Side-chain swaps in a minibinder against a Verrucomicrobiales heme-binding protein

The target is a heme-binding protein from Verrucomicrobiales, or possibly one domain of it: MKYLLIIPFLFWAGLAHGEENKNQFKVAERTFEVPSSWKVEKPSSRMRKAQYKNGKAEIVVFYFGAGSGGSVEANVDRWIGQFKEPKEKLSTKVEKVEVKKSKITTVSAKGTYMSGSPFGQKVPMPNYAMRAAIIECEGGPIFIKMTGPIDEVLSSAKSFDKAVRSGL

The starting binder has 85 residues: GMTVKEKLIELLEDKIIEIIKKQGPNPEDMANMLAELLKIVEKLSEELQRELLEKLKSKKGITGRELWDIVMEFKRRSEEEKKKQ

Predicted starting complex, target first:
Amino acid sequence: MKYLLIIPFLFWAGLAHGEENKNQFKVAERTFEVPSSWKVEKPSSRMRKAQYKNGKAEIVVFYFGAGSGGSVEANVDRWIGQFKEPKEKLSTKVEKVEVKKSKITTVSAKGTYMSGSPFGQKVPMPNYAMRAAIIECEGGPIFIKMTGPIDEVLSSAKSFDKAVRSGL
Amino acid sequence: GMTVKEKLIELLEDKIIEIIKKQGPNPEDMANMLAELLKIVEKLSEELQRELLEKLKSKKGITGRELWDIVMEFKRRSEEEKKKQ
């Protein structure tokens, strides 16, 4: 409902028209631009700040505020651990850059992705890849995570990185 | 005013935030869990939503596993009620 969703700042789902841009999302006082090929999906909760599909790849944006989310290193380890294979057998890459005043850590991995909630039954997704980024910001880290079949994730890697950097 | 469903969704989100703050589970895991719980809640009858809302209001210091187990019980009850239809 339009006026139910009036937060002091612009709400994502409250008004379906007007100033909304499906090629943008706003989180932590920043505006990010995404490729036009990413189809917008309604986030399932307020903890998922934006959600998209690009073919079979899924892109989700998380933000928990300052003092939440755990360390960058802990999240990198956790993301790599979401694959069934031991770390030694995964093709992983961790890249760190600083763009303006923000540190970005980007993690890539390929393997069998174990999908599901922490307390439910996990579903193995073979031949999957992940490309995920942690953006360290004043208001707390922004997490952007892409998962999907290897070819779709790899072909989207450059546009993913561009989207990640667009809000800095 | 807020509907029972809206109150329940808001309470679930608040409980997840409290769990992250007090117990330190990874917040992405909790956000993913919340997404699954909300899908379940949306399919519950209003009677079950009201009962779940009252049950969760009475719980202080709930753990993530406790929250999951409670909602799964309501999912099972909902599925059994539909089989009697």

Binder helix 1 lies against target loop residues R46 and M47. Helix 2 crosses a target surface that mixes aromatic rings (F62, F64, W79) with positive charges (R48, R78, K145), and helix 4 meets the target loop around F119. All structures and binding outcomes here are predictions from a modelled interface, not measurements. Each design is compared with the parent, the best binder so far.

1. I16->Y replaces a helix 1 isoleucine that rests against target M47. Predicted affinity falls. The tyrosine cannot be placed reliably, but its larger ring may fit poorly beside the methionine.

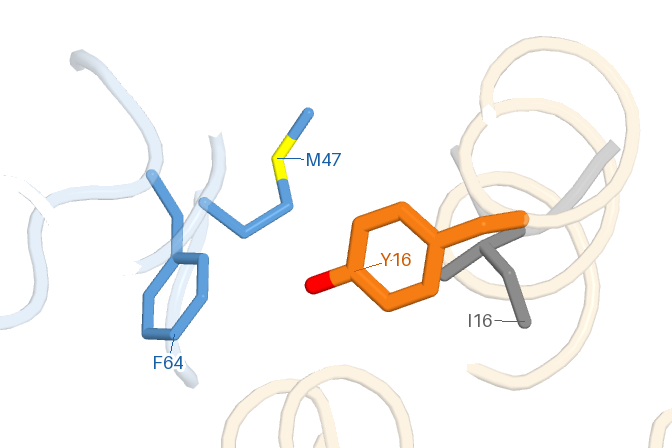
I16->Y beside target M47 and F64, with the old side chain gray, the new one orange and target residues blue. The close-ups each come from a single predicted structure, whose polar contacts are dashed; only those that persist from model to model count as bonds in the text.

2. W68->Y changes the helix 4 tryptophan that covers target S117, F119 and G120. The modelled interface is about as good as before. Tyrosine touches only F119, which suggests that the other two contacts add little.

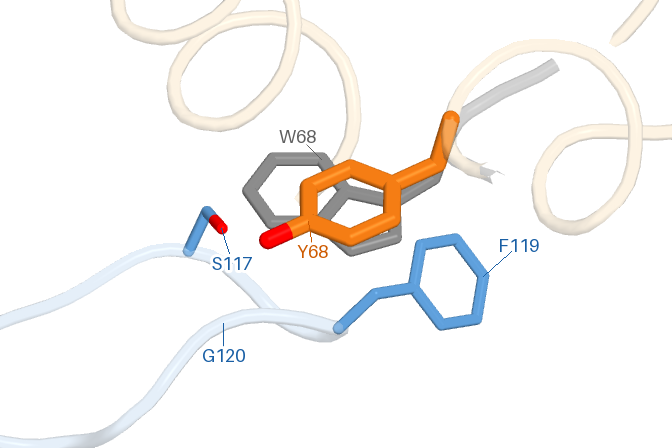
W68->Y with target S117, F119 and G120.

3. E28->Q neutralizes a helix 2 glutamate that touches target F62, hydrogen-bonds to W79 and forms salt bridges with R78 and K145. The swap is computed to be roughly neutral. Glutamine lies against target F62 and F64 and hydrogen-bonds to N75 and W79, perhaps making up for the lost charge pairs.

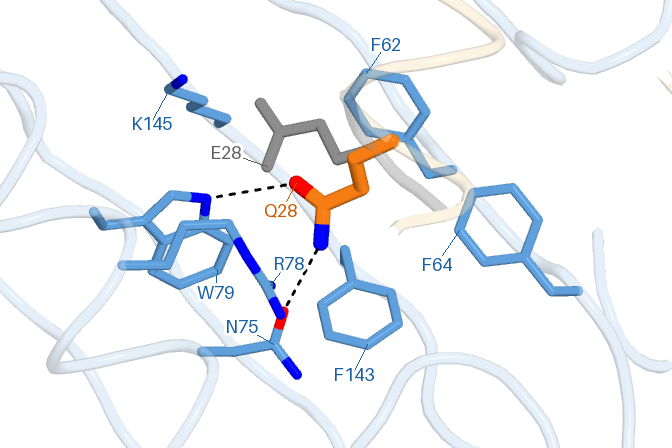
E28->Q among target F62, N75, R78, W79 and K145.

4. W68->R puts arginine in place of the tryptophan lying on target S117, F119 and G120. This is expected to hurt. No dependable structure emerges, although a positive charge may be unwelcome beside the target's phenylalanine loop.

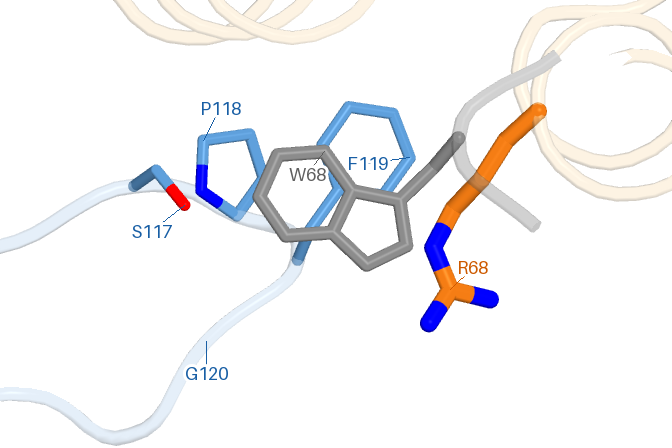
W68->R beside target residues S117 to G120.

5. L34->I moves the branch point of a helix 2 side chain that contacts target S45 and M47. Predicted affinity holds steady. Isoleucine only grazes those residues, while binder A31 gains a contact with target F64 that may offset the loss.

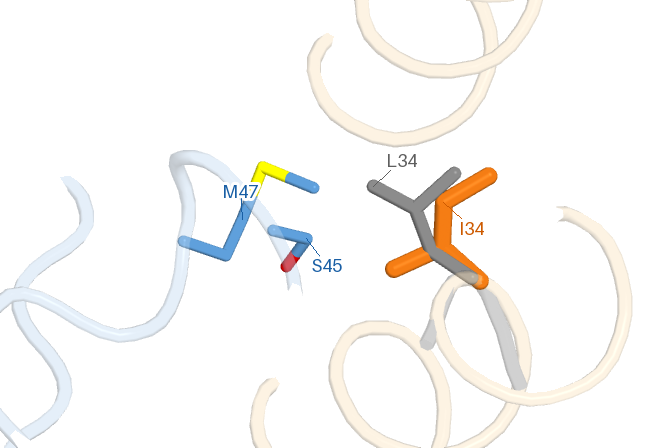
L34->I with target S45 and M47.

6. R65->V shortens a helix 4 residue that leans on target F119. The modelled interface deteriorates. The new arrangement is uncertain, but valine may lack the reach to cover the ring, and it generally suits helices less well than arginine.

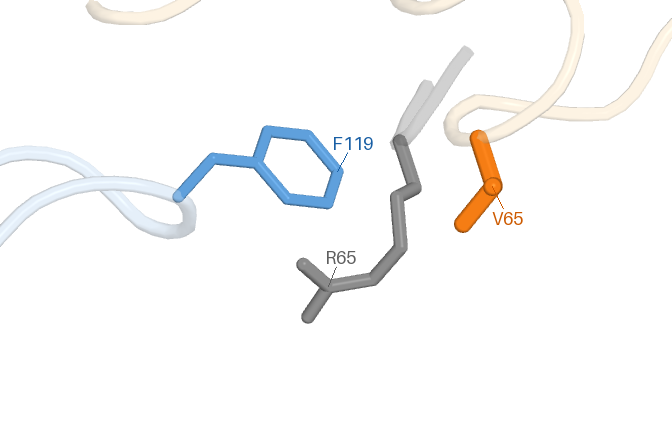
R65->V next to target F119.

7. P27->N/D29->Y/A35->D alters helix 2, where P27 touches target F64 and G69, D29 pairs with target R78 and touches P118, and A35 skims target S44. Together the swaps leave predicted affinity about level. N27 retains target F64, Y29 trades its salt bridge for contact with target S117 and K122, and D35 bonds to target S44 and R48. Gains and losses may cancel.

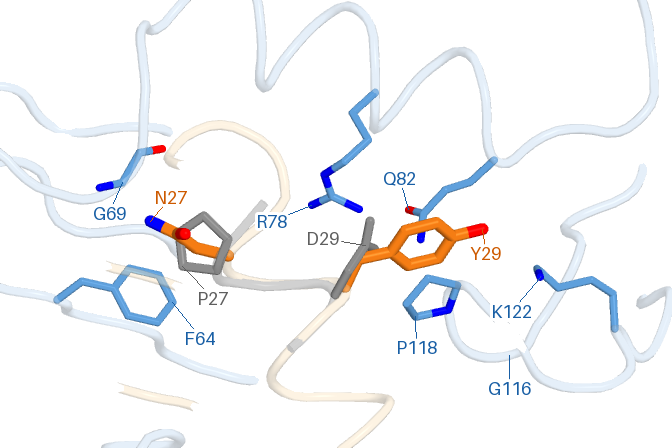
D29->Y and P27->N with target F64, G69, R78, P118 and K122.

8. E13->V/I17->Q/N26->S changes residues that respectively form a salt bridge with target R46, contact M47 and hydrogen-bond to N75. The combination is expected neither to help nor to hurt. V13 and Q17 keep their neighbors, and loop residue S26 still touches target R78. The salt bridge and hydrogen bond disappear, possibly balanced by a new bond from binder R65 to the backbone of target F119.

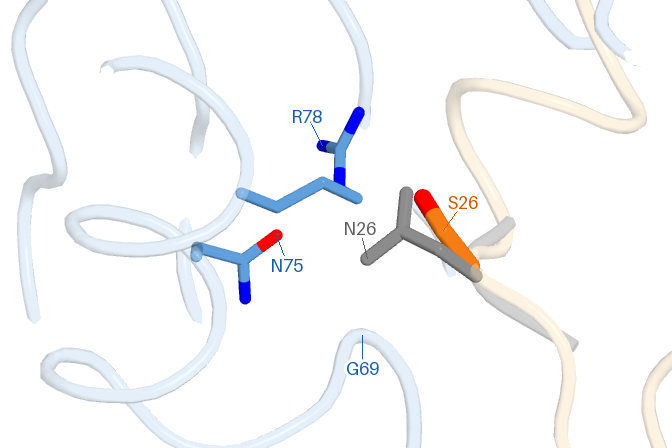
N26->S near target G69, N75 and R78.

9. N26->L/P27->N/W68->H replaces the binder's partners for target N75 and R78, for F64 and G69, and for the F119 loop, respectively. The set is computed to be unfavorable. With three swaps and no trustworthy geometry, the cause cannot be assigned.

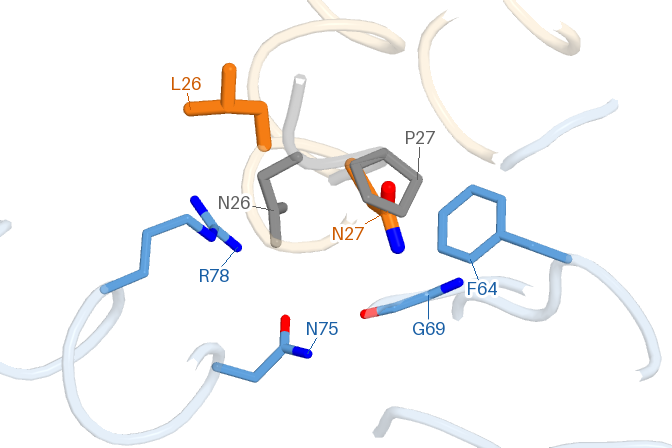
P27->N and N26->L with target F64, G69, N75 and R78.

10. N26->H/A35->L/E36->T changes the asparagine bonded to target N75 and two helix 2 residues that brush target S44 and S117. Predicted affinity is essentially unchanged. H26 hydrogen-bonds to target R78 instead, L35 rests on target S44 and R48, and T36 stays marginal. One hydrogen bond may simply stand in for another.

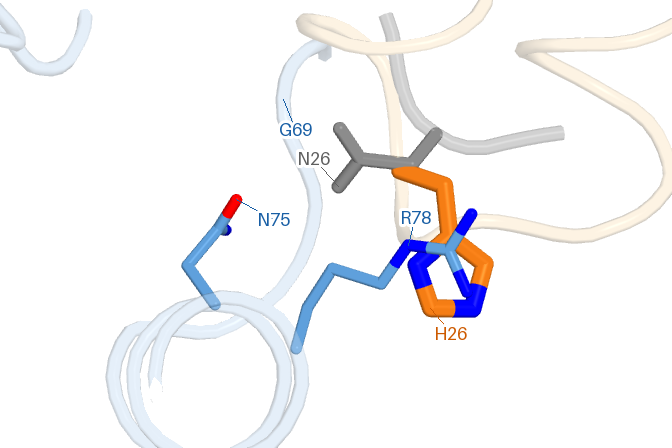
N26->H near target G69, N75 and R78.

11. P25->V/E28->Q/A35->D changes a loop proline with no lasting target contact, the glutamate paired with target R78 and K145, and the alanine near target S44. Predicted affinity rises sharply, and this design becomes the parent. Q28 nestles among target F62, F64 and W79, hydrogen-bonding to N75, R78 and W79. D35 forms a hydrogen bond with target S44 and a salt bridge with R48. V25 stays off the target but might let the loop seat helix 2 differently. Since Q28 is neutral alone and D35 appears in a neutral set, the swaps may cooperate, and none can take sole credit.

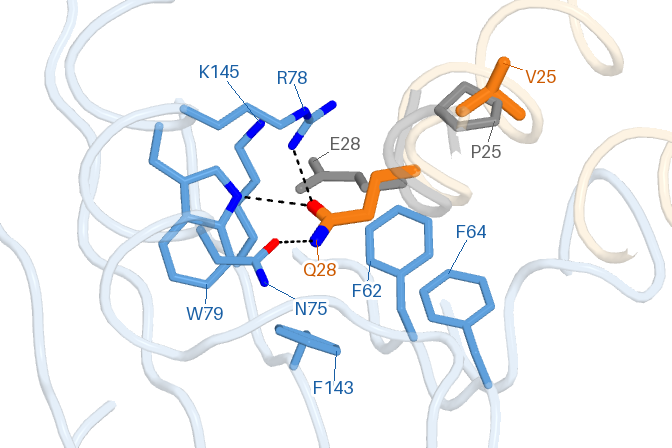
E28->Q and P25->V with target F62, F64, N75, R78 and W79.

12. Q28->R/D35->E/L38->Y enlarges the glutamine bonded to target N75, R78 and W79, the aspartate paired with R48, and a leucine at the fringe of S44 and S45. The modelled interface deteriorates severely. No reliable placement is found, but arginine near target R78 and K145 could be repelled, and the other swaps may contribute.

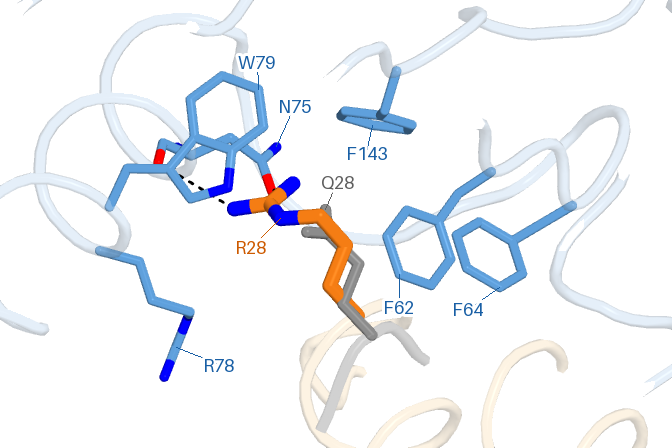
Q28->R among target F62, F64, N75, R78 and W79.

13. G64->A adds a methyl group to a helix 4 glycine that scarcely reaches target F119. The swap is computed to be favorable and is carried forward. Alanine now sits against the ring, and may also steady the helix.

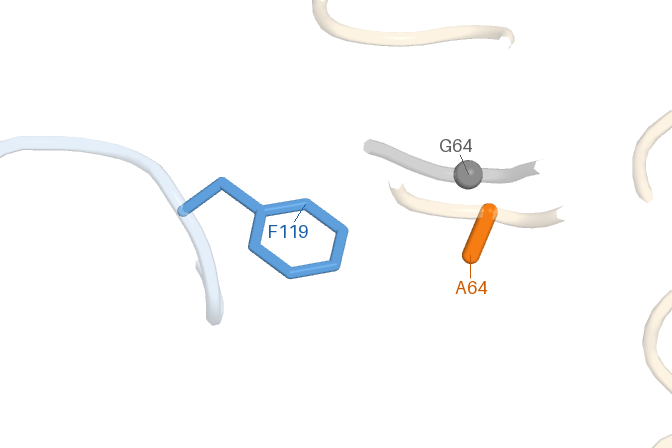
G64->A next to target F119.

14. D29->Y replaces an aspartate that, in this parent, touches target P118. Predicted affinity falls steeply. Tyrosine contacts target Q82, P118 and K122, but binder Q28 loses its hydrogen bonds to target N75 and W79. The bulky ring probably dislodges its neighbor, a cost not evident in design 7, where the surrounding binder residues differ.

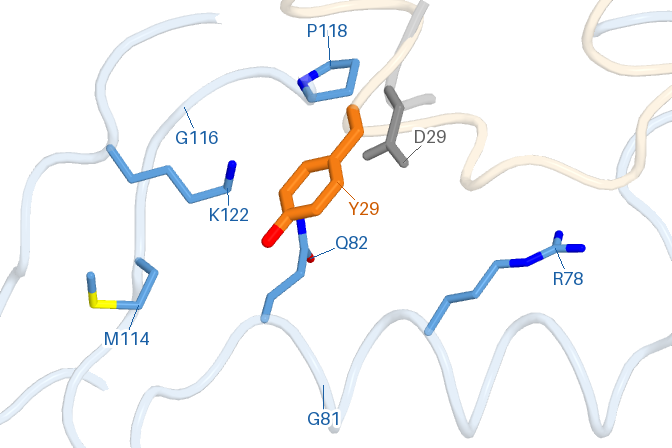
D29->Y with target R78, Q82, P118 and K122.

15. Q28->D/A31->I/A64->G changes the glutamine bonded to target N75 and W79, a helix 2 alanine on target M47, and the alanine on target F119. The modelled interface improves, and all three swaps pass into the parent. D28 forms a salt bridge with target K145 and hydrogen bonds with W79 and Q82. I31 spreads over target M47, R48, F62 and F64, while G64 largely lets go of target F119. The helix 2 changes plausibly outweigh that loss.

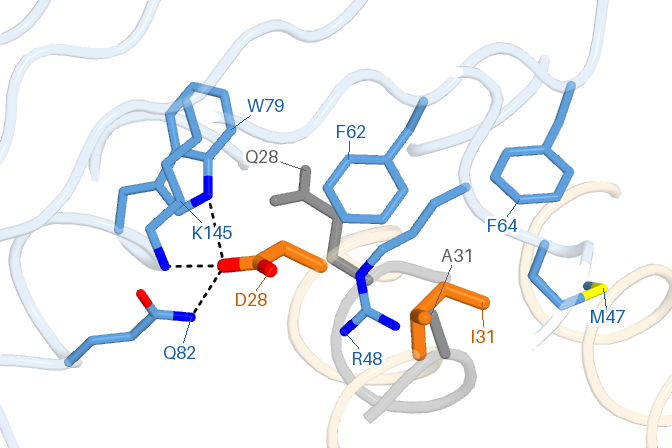
Q28->D and A31->I with target M47, F62, W79, Q82 and K145.

16. I31->A trims the isoleucine touching target M47, R48, F62 and F64. This is expected to help, and the design becomes the parent. Alanine keeps all of these but F64, so isoleucine may have crowded a tight space. The binder now differs from design 11 only by Q28->D, which points to aspartate as the source of the net gain since then.

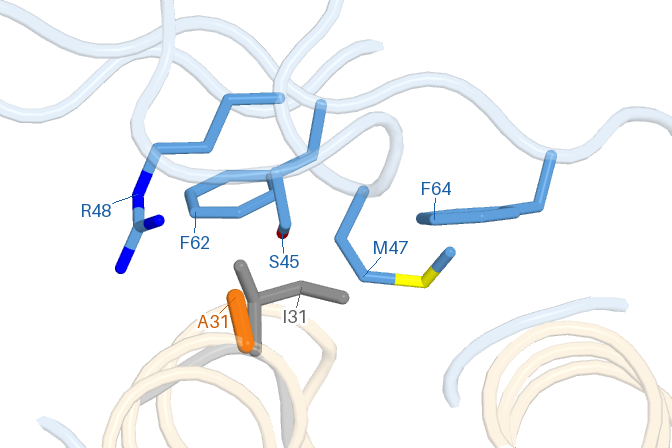
I31->A with target M47, R48, F62 and F64.

17. N32->W puts a large ring where a helix 2 asparagine hydrogen-bonds to target R48. The swap is computed to be strongly unfavorable. Tryptophan touches target G116 instead, and binder D28 loses its hold on target W79. The added bulk probably shifts the helix out of position.

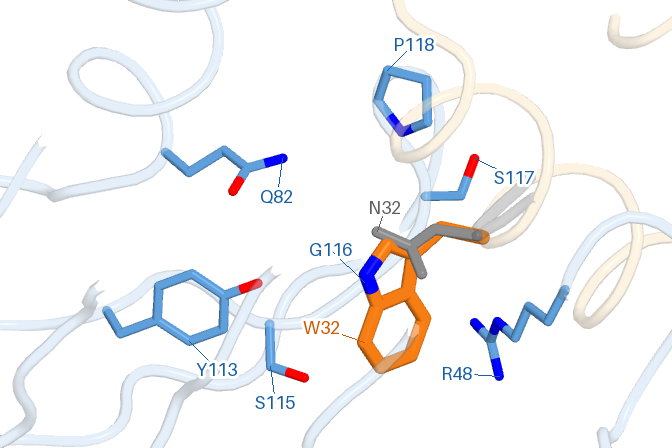
N32->W near target R48, Q82, Y113 and G116.

18. W68->S removes the ring that spans target S117, F119 and G120. Predicted affinity stays about the same, and the parent is retained. Serine still touches F119, so a large aromatic appears dispensable here.

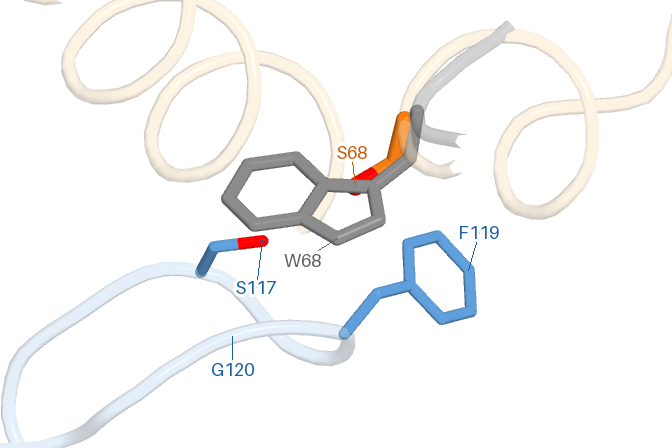
W68->S with target S117, F119 and G120.

The best binder overall is design 16, which carries P25->V/E28->D/A35->D and has far higher predicted affinity than the start: GMTVKEKLIELLEDKIIEIIKKQGVNPDDMANMLDELLKIVEKLSEELQRELLEKLKSKKGITGRELWDIVMEFKRRSEEEKKKQ

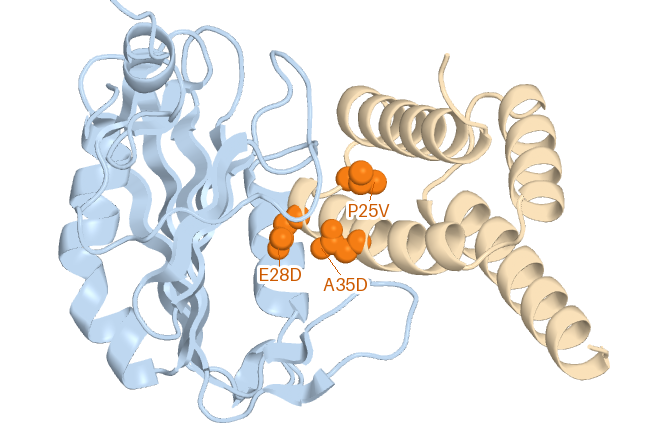
The final complex, with the target pale blue, the binder pale orange and side chains that differ from the start as orange spheres.

The predictions favor an interface carried by helix 2, with short acids facing the target's positive charges. Binder D28 meets target K145, W79 and Q82, and binder D35 meets target R48, though neither D35 nor the accompanying V25 is tested alone. Between the two acids, compact residues are preferred: aspartate at 29, alanine at 31 and asparagine at 32.

On the flanks, the models favor keeping binder I16 against target M47 and the long R65 side chain against target F119. Alanine at binder position 64 is computed to help in its one isolated test, although the final design lacks it. Position 68 accepts tryptophan, tyrosine or serine. The predictions argue against bulky aromatics at 16, 29 and 32, valine at 65, arginine at 68 and, less certainly, arginine at 28.